# Antibody replacements against a fungal DJ-1/PfpI domain protein

The binder covered a mostly helical surface of a DJ-1/PfpI domain-containing protein from Agaricomycetes, where exposed hydrophobic side chains lay among acidic, basic and polar ones. All structures and binding effects described here were computed, not measured.

Target: MSTRKNVLFVFTSVDKNLLGNPSGWYLPEGAHPYYVLSPKHNITFASPKGPNPPVDSVSIDQFKDDDECVKFLGDSVAQKFLAEAKKLSDVNAKDYDAVLYVGGCITPRFPVHKRLEAEQASLNGFF

Starting antibody Fv: VH: QVQLQQPGAELVKPGTSMKLSCKASGYDFTISAMHWVKQRPGQGLEWIGMIEPRLGFTKYNENFKSKATLTVDKSSSTAYMQFSSLTSEDSAVYYCVRLDLGKPEDEKPEDYWGQGTTLTVSS VL: DIVLTQSPASLAVSLGQRATISCRASESLTDGTDTQFHWYQQKPGQPPKLLIFRGSTLDSGIPVRFSGSGSRTDFTLTINPVEADDVATYYCHQFFVLPPTFGSGTKLEIK

Modelled complex:
């Protein structure tokens, strides 16, 4: 049985894109890695402003047929971690074995990229 | 302690609409999806849909998309299911459920059921 | 939609004996790390009560005479020994994919 690691997810606190339109963290970038890593590791959520980092509402629409994204939205453990997200200034980096950044999406292939990063981190023990 | 309070019984006429309530207490209503489940007497259980209270996100079973509308009132921690145009096929027990069984293996599930509302659609 | 085929539909067992209930899924309920398959007990006039989650883990307060086994598509609920309080209908349930679905139920009786 592999040793559980402490993994920090850092969500964007930005709620608007560069054009001033509503934005936030991209739903599959949080949801997909969460379900890859949470069975095997201890997960902590943080953001620059702390609690309740804003999800990108457009991504909710885009991924309404993605089972993991839908489950994440209704997952009380994950949603409590978001509601109680640590303020990044209160985080000590040495308390964590790895950091995964969850930001806004600029390209269509971003969800696959974040899932692959989470899978690689799980396999490599973060090195 | 988590509680989901539902009226025990409702008797209505065909062709009407009505709204069933589910009042939640003992947890943060805004962080957990509310699910609705139908059970006809002596039959199995059917998932109707879910609503995430903070965002208002809904997902429906295709079989119920034209029958039910899920809403919440966050200020009263109450979930609602509204029926369109009731028929005798809608007679059943309806449960609201805090159904969160997708948790990691070493975490306890948060599975809580209301006592159910027995809906009877009769002329 | 994932169909859960439950057998038998009804089962009569003597007090103190073993009861075995089967549930087969039309598709695998795991991706190798997480199994979203569960067992519920329902007594007349009551909502379903979670017994076993993720195939084999007992919920808090459930007696150890209940056990679950199986993986992927084939799951078994075992009650050993059966007691009078176990008279109920038992349902399997999956939430691996949407829509979540339930088995048709197995009614357990004491003979």
């Amino acid at each position: 049985m592999s040793t559980r690691k402490n993994v920090l997810f850092v969500f964007t606190s930005v709620d608007k894109n560069l054009l001033g339109n509503p934005s936030g963290w991209y739903l599959p970038e949080g949801a997909h890695p969460y379900y890859v890593l949470s069975p095997k590791h201890n997960i902590t959520f943080a953001s620059p402003k702390g609690p309740n980092p804003p999800v990108d509402s457009v991504s909710i629409d885009q991924f309404k047929d993605d089972d993991e994204c839908v489950k994440f939205l209704g997952d009380s453990v994950a949603q409590k971690f978001l509601a109680e997200a640590k303020k990044l200034s209160d985080v000590n980096a040495k308390d964590y074995d790895a950091v995964l950044y969850v930001g806004g999406c600029i390209t269509p292939r971003f969800p696959v990229h974040k899932r692959l990063e989470a899978e690689q981190a799980s396999l490599n023990g973060f090195f | 302690q988590v509680q989901l309070q539902q009226p025990g019984a409702e008797l209505v006429k065909p062709g009407t609409s009505m709204k069933l309530s589910c009042k939640a207490s003992g947890y943060d209503f805004t962080i957990s999806a509310m699910h609705w489940v139908k059970q006809r007497p002596g039959q199995g259980l059917e998932w109707i849909g879910m609503i995430e209270p903070r965002l208002g996100f809904t997902k429906y079973n295709e079989n119920f998309k034209s029958k039910a509308t899920l809403t919440v009132d966050k200020s009263s921690s109450t979930a609602y299911m509204q029926f369109s145009s009731l028929t005798s096929e809608d007679s059943a027990v309806y449960y609201c459920v805090r159904l969160d069984l997708g948790k990691p293996e070493d975490e306890k599930p948060e599975d809580y059921w209301g006592q159910g509302t027995t809906l009877t659609v009769s002329s | 939609d994932i169909v859960l085929t439950q057998s038998p539909a009804s089962l009569a067992v003597s007090l103190g004996q073993r009861a075995t209930i089967s549930c087969r899924a039309s598709e695998s309920l795991t991706d190798g790390t997480d199994t979203q398959f569960h067992w519920y007990q329902q007594k007349p006039g009551q909502p379903p009560k979670l017994l076993i989650f993720r195939g084999s883990t007992l919920d808090s307060g459930i007696p150890v005479r209940f056990s679950g086994s199986g993986s992927r598509t084939d799951f078994t609920l075992t009650i050993n020994p059966v007691e009078a309080d176990d008279v109920a209908t038992y349902y399997c349930h999956q939430f691996f994919v949407l829509p979540p679905t339930f088995g048709s139920g197995t009614k357990l009786e004491i003979k």

Numbering is sequential along each chain. Binder residues are marked HC (heavy chain) or LC (light chain), and unmarked residues belong to the target. Each trial was compared with the parent sequence, the best design up to that point. Replacements came in groups, so none could be credited alone.

## Trial 1: HC F57Y, HC G102E, HC K103M

These replacements scored far below the parent sequence and gave no reliable docked model. HC F57, in CDR-H2, had rested against I60, K64, V70 and L73, a largely nonpolar patch that may have disfavored an added hydroxyl. In CDR-H3, HC G102E introduced an acid near D75, while HC K103M removed the amine that had hydrogen-bonded to S76.

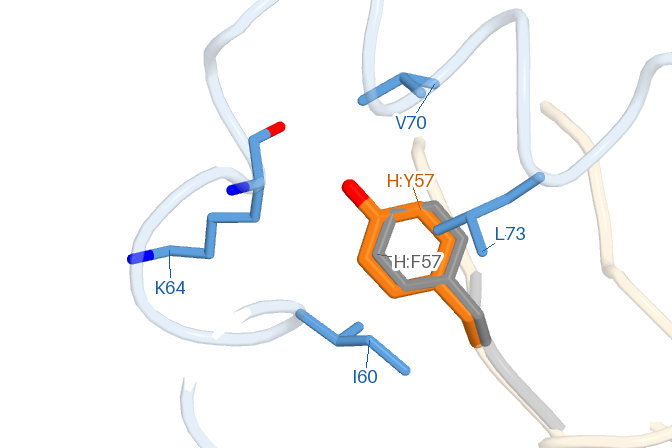
HC F57Y is overlaid on the earlier pose beside I60, K64, V70 and L73, with the old side chain gray, the new one orange and target residues blue. Only one of the repeated predictions is pictured each time, with dashes for its possible hydrogen bonds; only those that persist from model to model count as bonds in the text.

## Trial 2: HC F57L, HC R98K, LC F95M

The variant scored far below the parent sequence, and its position on the target was uncertain. Two aromatic rings were removed: HC F57 from the hydrophobic patch and LC F95, in CDR-L3, from K71. Aliphatic side chains may have covered these surfaces less well. HC R98 had only grazed S76.

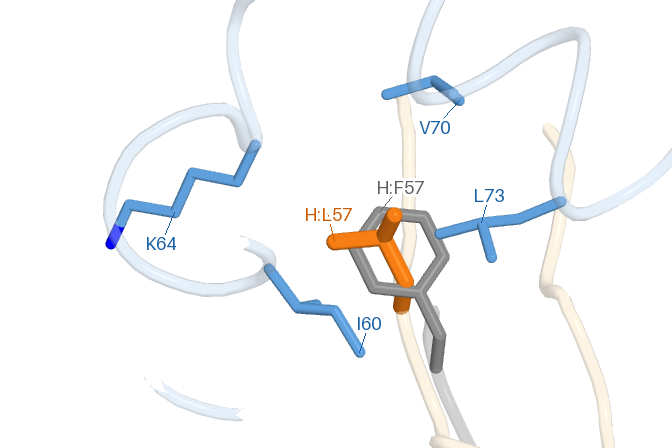
HC F57L is shown with I60, K64, V70 and L73.

## Trial 3: HC R54H, HC D100L, HC G102Y

This combination also scored far below the parent sequence, with no dependable pose. HC R54 had hydrogen-bonded to Q79, a reach that histidine might not match. Leucine at HC 100 removed a negative charge close to D75 but could not retain the side-chain hydrogen bond to S76. HC G102Y added bulk near Y35 and D75.

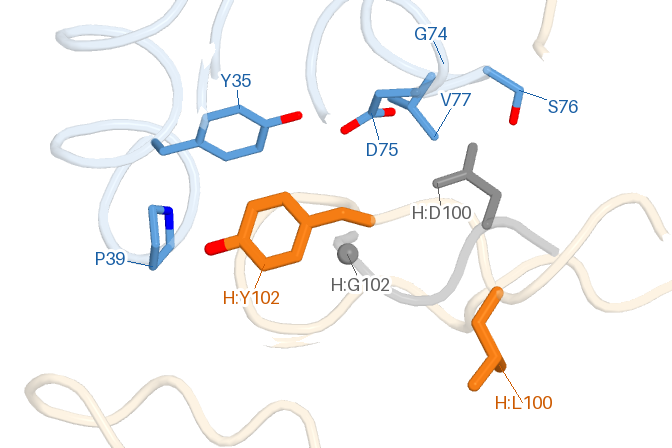
HC G102Y and HC D100L are overlaid on the earlier pose near Y35, D75, S76 and V77.

## Trial 4: HC L55I, HC D100R, HC P104V

Scoring far below the parent sequence, this design yielded no trustworthy complex. Arginine at HC 100 offered a charge complementary to D75, but displaced the hydrogen-bond partner of S76. HC P104 had lain against S38, and valine may have loosened the loop. HC L55 had only brushed V55, I60 and L73.

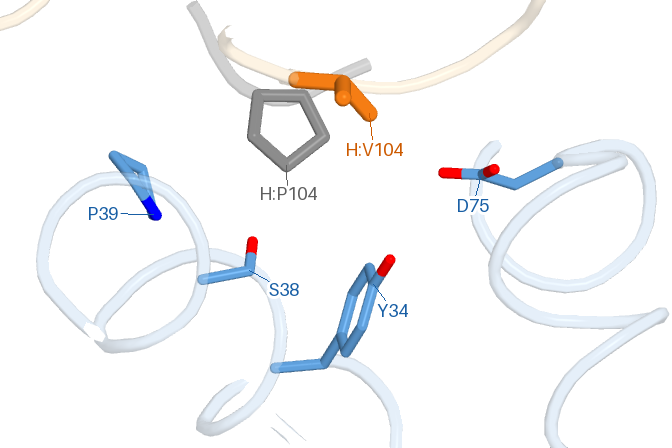
HC P104V is shown with Y34, S38, P39 and D75.

## Trial 5: HC S32Y, HC E107L, LC L98I

The design scored above the parent sequence and took its place. In CDR-H1, HC Y32 packed against S76, which serine had hardly reached. HC L107 kept the V77 contact with a nonpolar side chain, plausibly a better match than glutamate. LC I98 retained its backbone hydrogen bond to D67 and its V70 contact but no longer packed against D67. LC F95 lost its backbone hydrogen bond to K71.

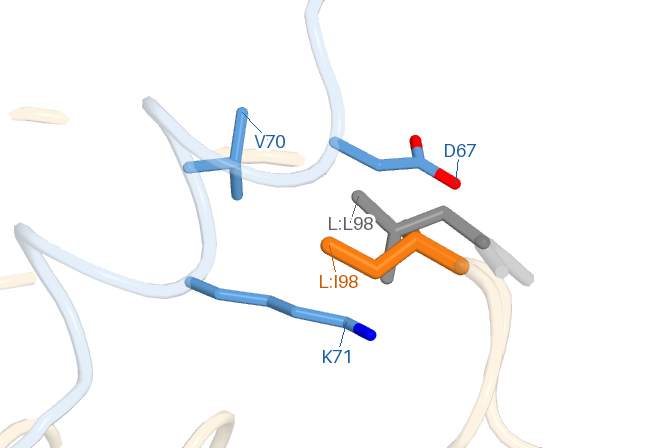
LC L98I is shown with D67, V70 and K71.

## Trial 6: HC Y32H, HC A33G, HC L55E

These changes scored far below the new parent sequence and left the binding mode unresolved. HC L55 had rested on V55, so glutamate put a charge beside a hydrophobic surface, a possible penalty. HC Y32H shrank the ring facing S76, and HC A33G removed a methyl group near G74.

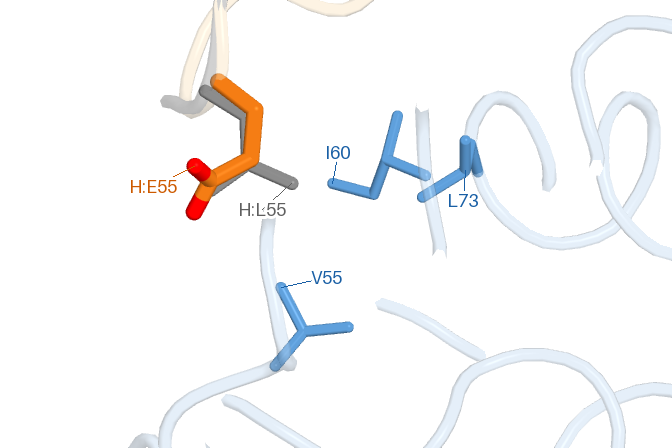
HC L55E is shown with V55, I60 and L73.

## Trial 7: HC I31D, HC G102F, LC I98F

The result scored far below the parent sequence, again without a reliable pose. HC I31 had packed against K80; aspartate offered an opposite charge but little nonpolar surface for the lysine's carbon chain. LC I98F may have crowded the site at D67 and V70, while HC G102F placed a ring near Y35 and D75.

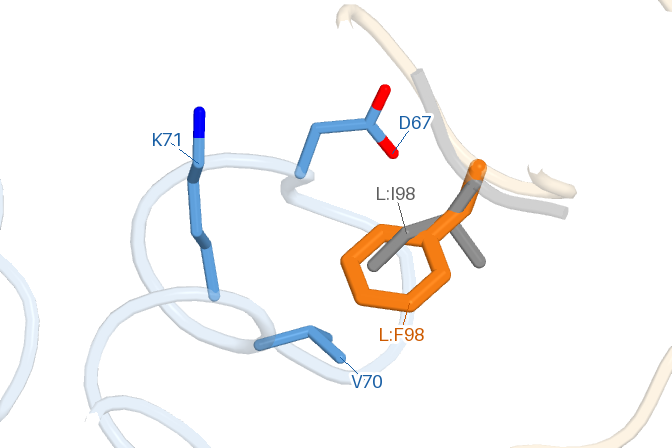
LC I98F is shown with D67, V70 and K71.

## Trial 8: HC G102F, HC P104Y, LC V97S

This set scored above the parent sequence and was carried forward. Whereas proline had by then only grazed S38, HC Y104 hydrogen-bonded to Y34 and D75 and packed against both and V77. LC S97 added a hydrogen bond to D67. HC K103 left V77 for Y35 and a salt bridge with E68, and LC F95 regained its bond to K71. The new polar contacts may have helped. HC F102 made no consistent contact, but evidently did not by itself preclude a predicted complex.

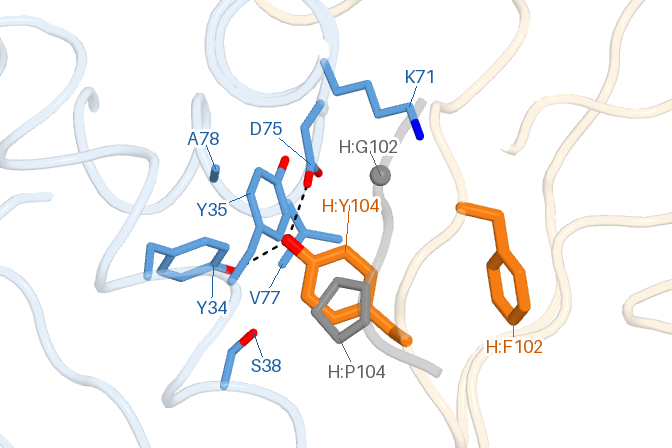
HC P104Y and HC G102F are shown with Y34, Y35, S38, K71, D75 and V77.

## Trial 9: HC E52Q, LC G32L, LC S97P

The variant scored above the parent sequence and succeeded it. LC P97 gave up the hydrogen bond to D67, HC Q52 only skimmed L73 and Q79, and LC L32 stayed clear of the target, so direct contacts did not explain the gain. Elsewhere, HC F102 settled against K71 and G74, and LC F96 against D67, perhaps because proline reshaped CDR-L3. HC K103 lost its Y35 and E68 contacts, and HC Y104 its bond to Y34.

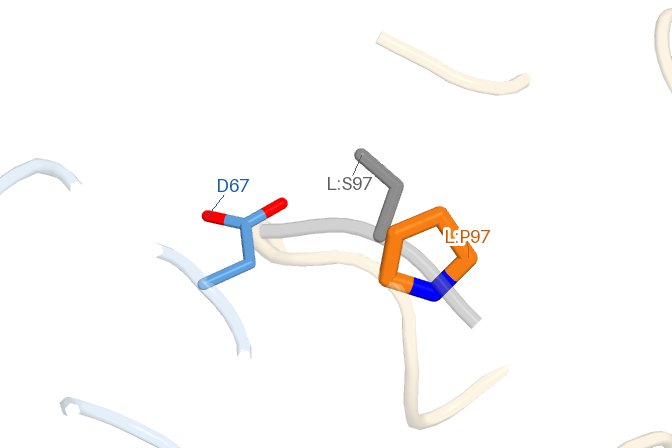
LC S97P is shown beside D67.

## Trial 10: HC F57M, LC L32Y, LC Q36Y

These replacements scored below the parent sequence. HC M57 kept I60 and L73 but lost V70, suggesting that the phenyl ring spanned the patch better. In CDR-L1, LC Y32 made only glancing contact with Y35 and V36, as did LC Y36 with K71. New packing of LC T33 against P39 did not compensate.

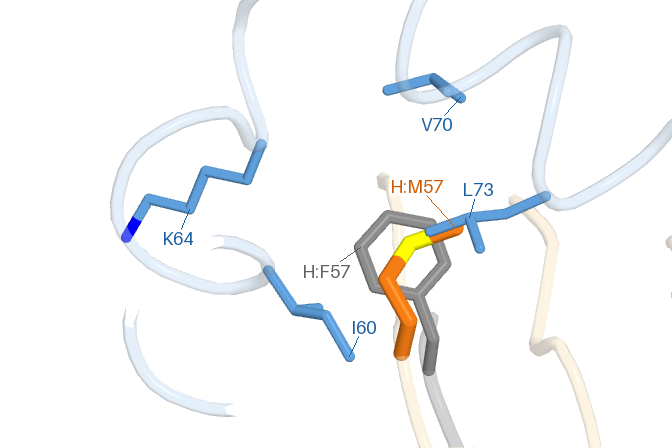
HC F57M is shown with I60, K64, V70 and L73.

## Trial 11: HC Y32I, HC R54T, LC F96V

The design scored far below the parent sequence. HC T54 lost the hydrogen bond to Q79, and LC V96 retained only K71 of the D67, E68 and K71 surface that phenylalanine had covered. Both side chains were probably too short. HC I32 kept S76 and added K80, HC L55 shifted from V55 to I60, and LC T33 reached Y35.

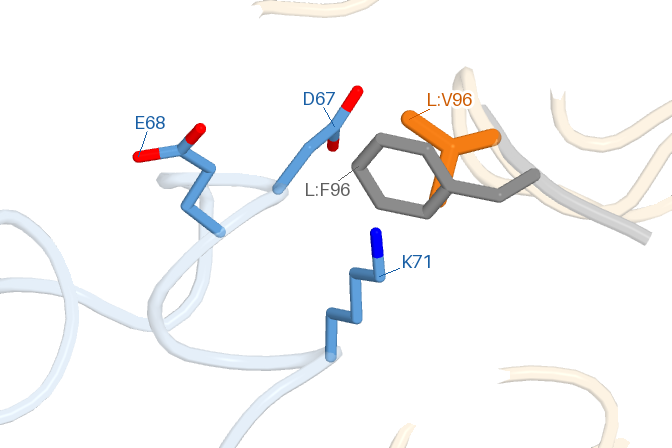
LC F96V is shown with D67, E68 and K71.

## Trial 12: HC D100R, HC L107P, LC F96L

This group likewise scored far below the parent sequence. HC R100 lost the S76 hydrogen bond and found no lasting partner, while HC P107 lost a marginal V77 contact. LC L96, like valine, reached only K71. HC F102 left K71, G74 and D75, suggesting a rearranged CDR-H3. HC L101 took over G74 and D75, and LC D34 formed a salt bridge with K71, without rescuing the design.

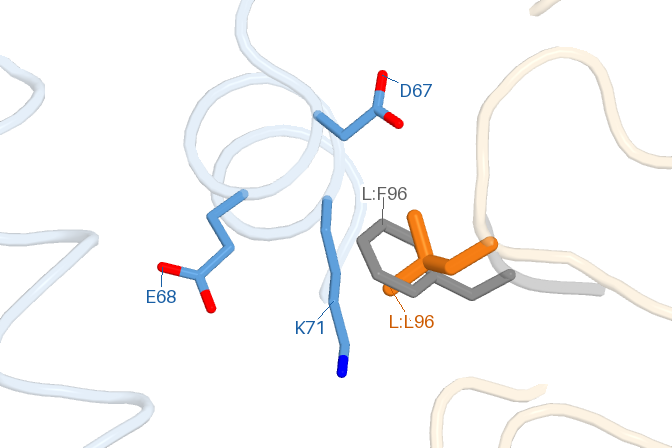
LC F96L is shown with D67, E68 and K71.

## Trial 13: HC Y32F, HC F102W, LC I98M

The variant scored about level with the parent sequence, which was retained. HC F32 still packed against S76, suggesting that the hydroxyl was dispensable. HC W102 kept K71 but lost G74 and D75, whereas LC M98 added a backbone hydrogen bond to D67. Gain and loss may have cancelled.

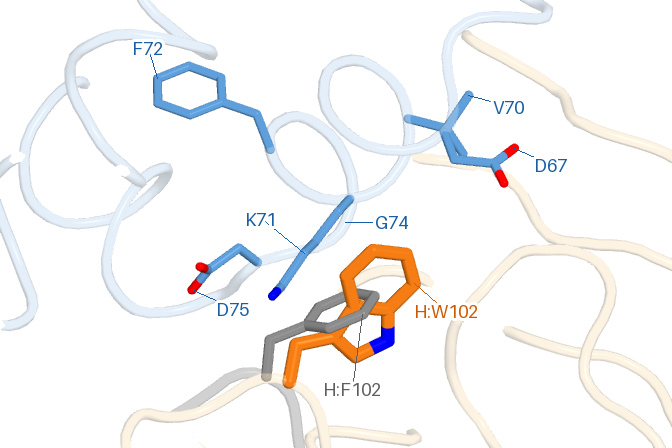
HC F102W is shown with D67, V70, K71, F72, G74 and D75.

## Trial 14: HC Q52D, HC L107M, LC F96W

This design scored far below the parent sequence and could not be placed reliably. Tryptophan may have been too bulky for the site of LC F96 on D67, E68 and K71. HC Q52D restored a negative charge near L73 and Q79, and HC L107M altered only a peripheral contact with V77.

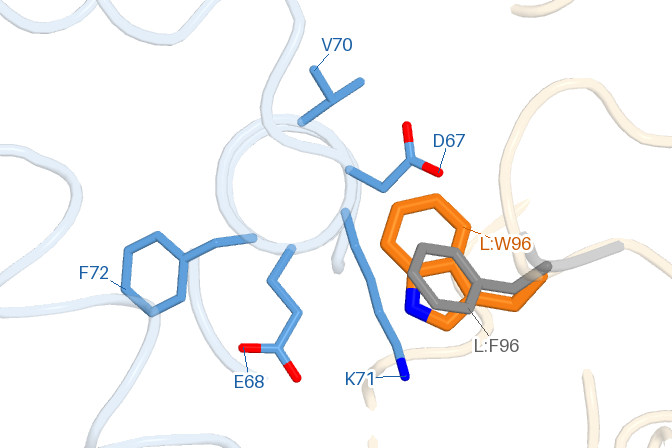
LC F96W is overlaid on the earlier pose beside D67, E68, V70, K71 and F72.

## Trial 15: HC L55Y, HC L107P, LC Q36S

These replacements scored roughly even with the parent sequence and were not kept. HC Y55 extended its packing from V55 to I60, L73 and Q79 and hydrogen-bonded to Q79, while HC Q52 bonded to the L73 backbone. Neither HC P107 nor LC S36 steadily contacted the target. The contacts did not explain why the richer interface brought no gain.

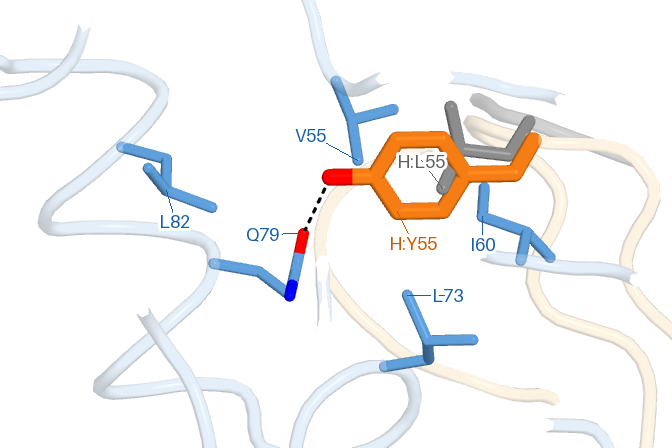
HC L55Y is shown with V55, I60, L73, Q79 and L82.

## The resulting design and the target's preferences

The best design, from trial 9, scored far above the start and had a confidently predicted interface. It carried HC S32Y, E52Q, G102F, P104Y and E107L, with LC G32L, V97P and L98I.

Final sequence: VH: QVQLQQPGAELVKPGTSMKLSCKASGYDFTIYAMHWVKQRPGQGLEWIGMIQPRLGFTKYNENFKSKATLTVDKSSSTAYMQFSSLTSEDSAVYYCVRLDLFKYEDLKPEDYWGQGTTLTVSS VL: DIVLTQSPASLAVSLGQRATISCRASESLTDLTDTQFHWYQQKPGQPPKLLIFRGSTLDSGIPVRFSGSGSRTDFTLTINPVEADDVATYYCHQFFPIPPTFGSGTKLEIK

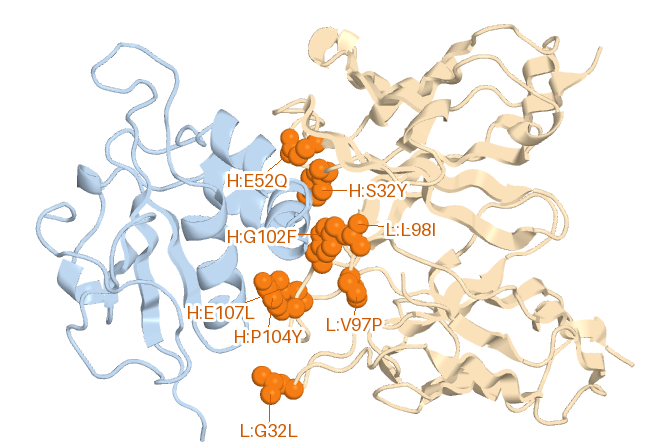
The final complex is shown with the target pale blue, the binder pale orange and side chains that differ from the start as orange spheres.

The predictions favored phenylalanine at HC 57, over I60, V70 and L73, and at LC 96, over D67, E68 and K71. Further aromatic rings suited HC 32 against S76, HC 102 against K71, G74 and D75, and HC 104 against Y35 and S38. Aliphatic side chains served at HC 31 on K80, HC 55 on V55 and LC 98 on V70. The polar anchors were HC R54 to Q79, HC D100 to S76, and HC K59, never varied, to D65 and the K64 backbone.

Within the limits of grouped replacements, the predictions argued against changing either core phenylalanine, shortening HC R54, placing acids at HC 31 or HC 55, or replacing HC D100, even with a charge complementary to D75.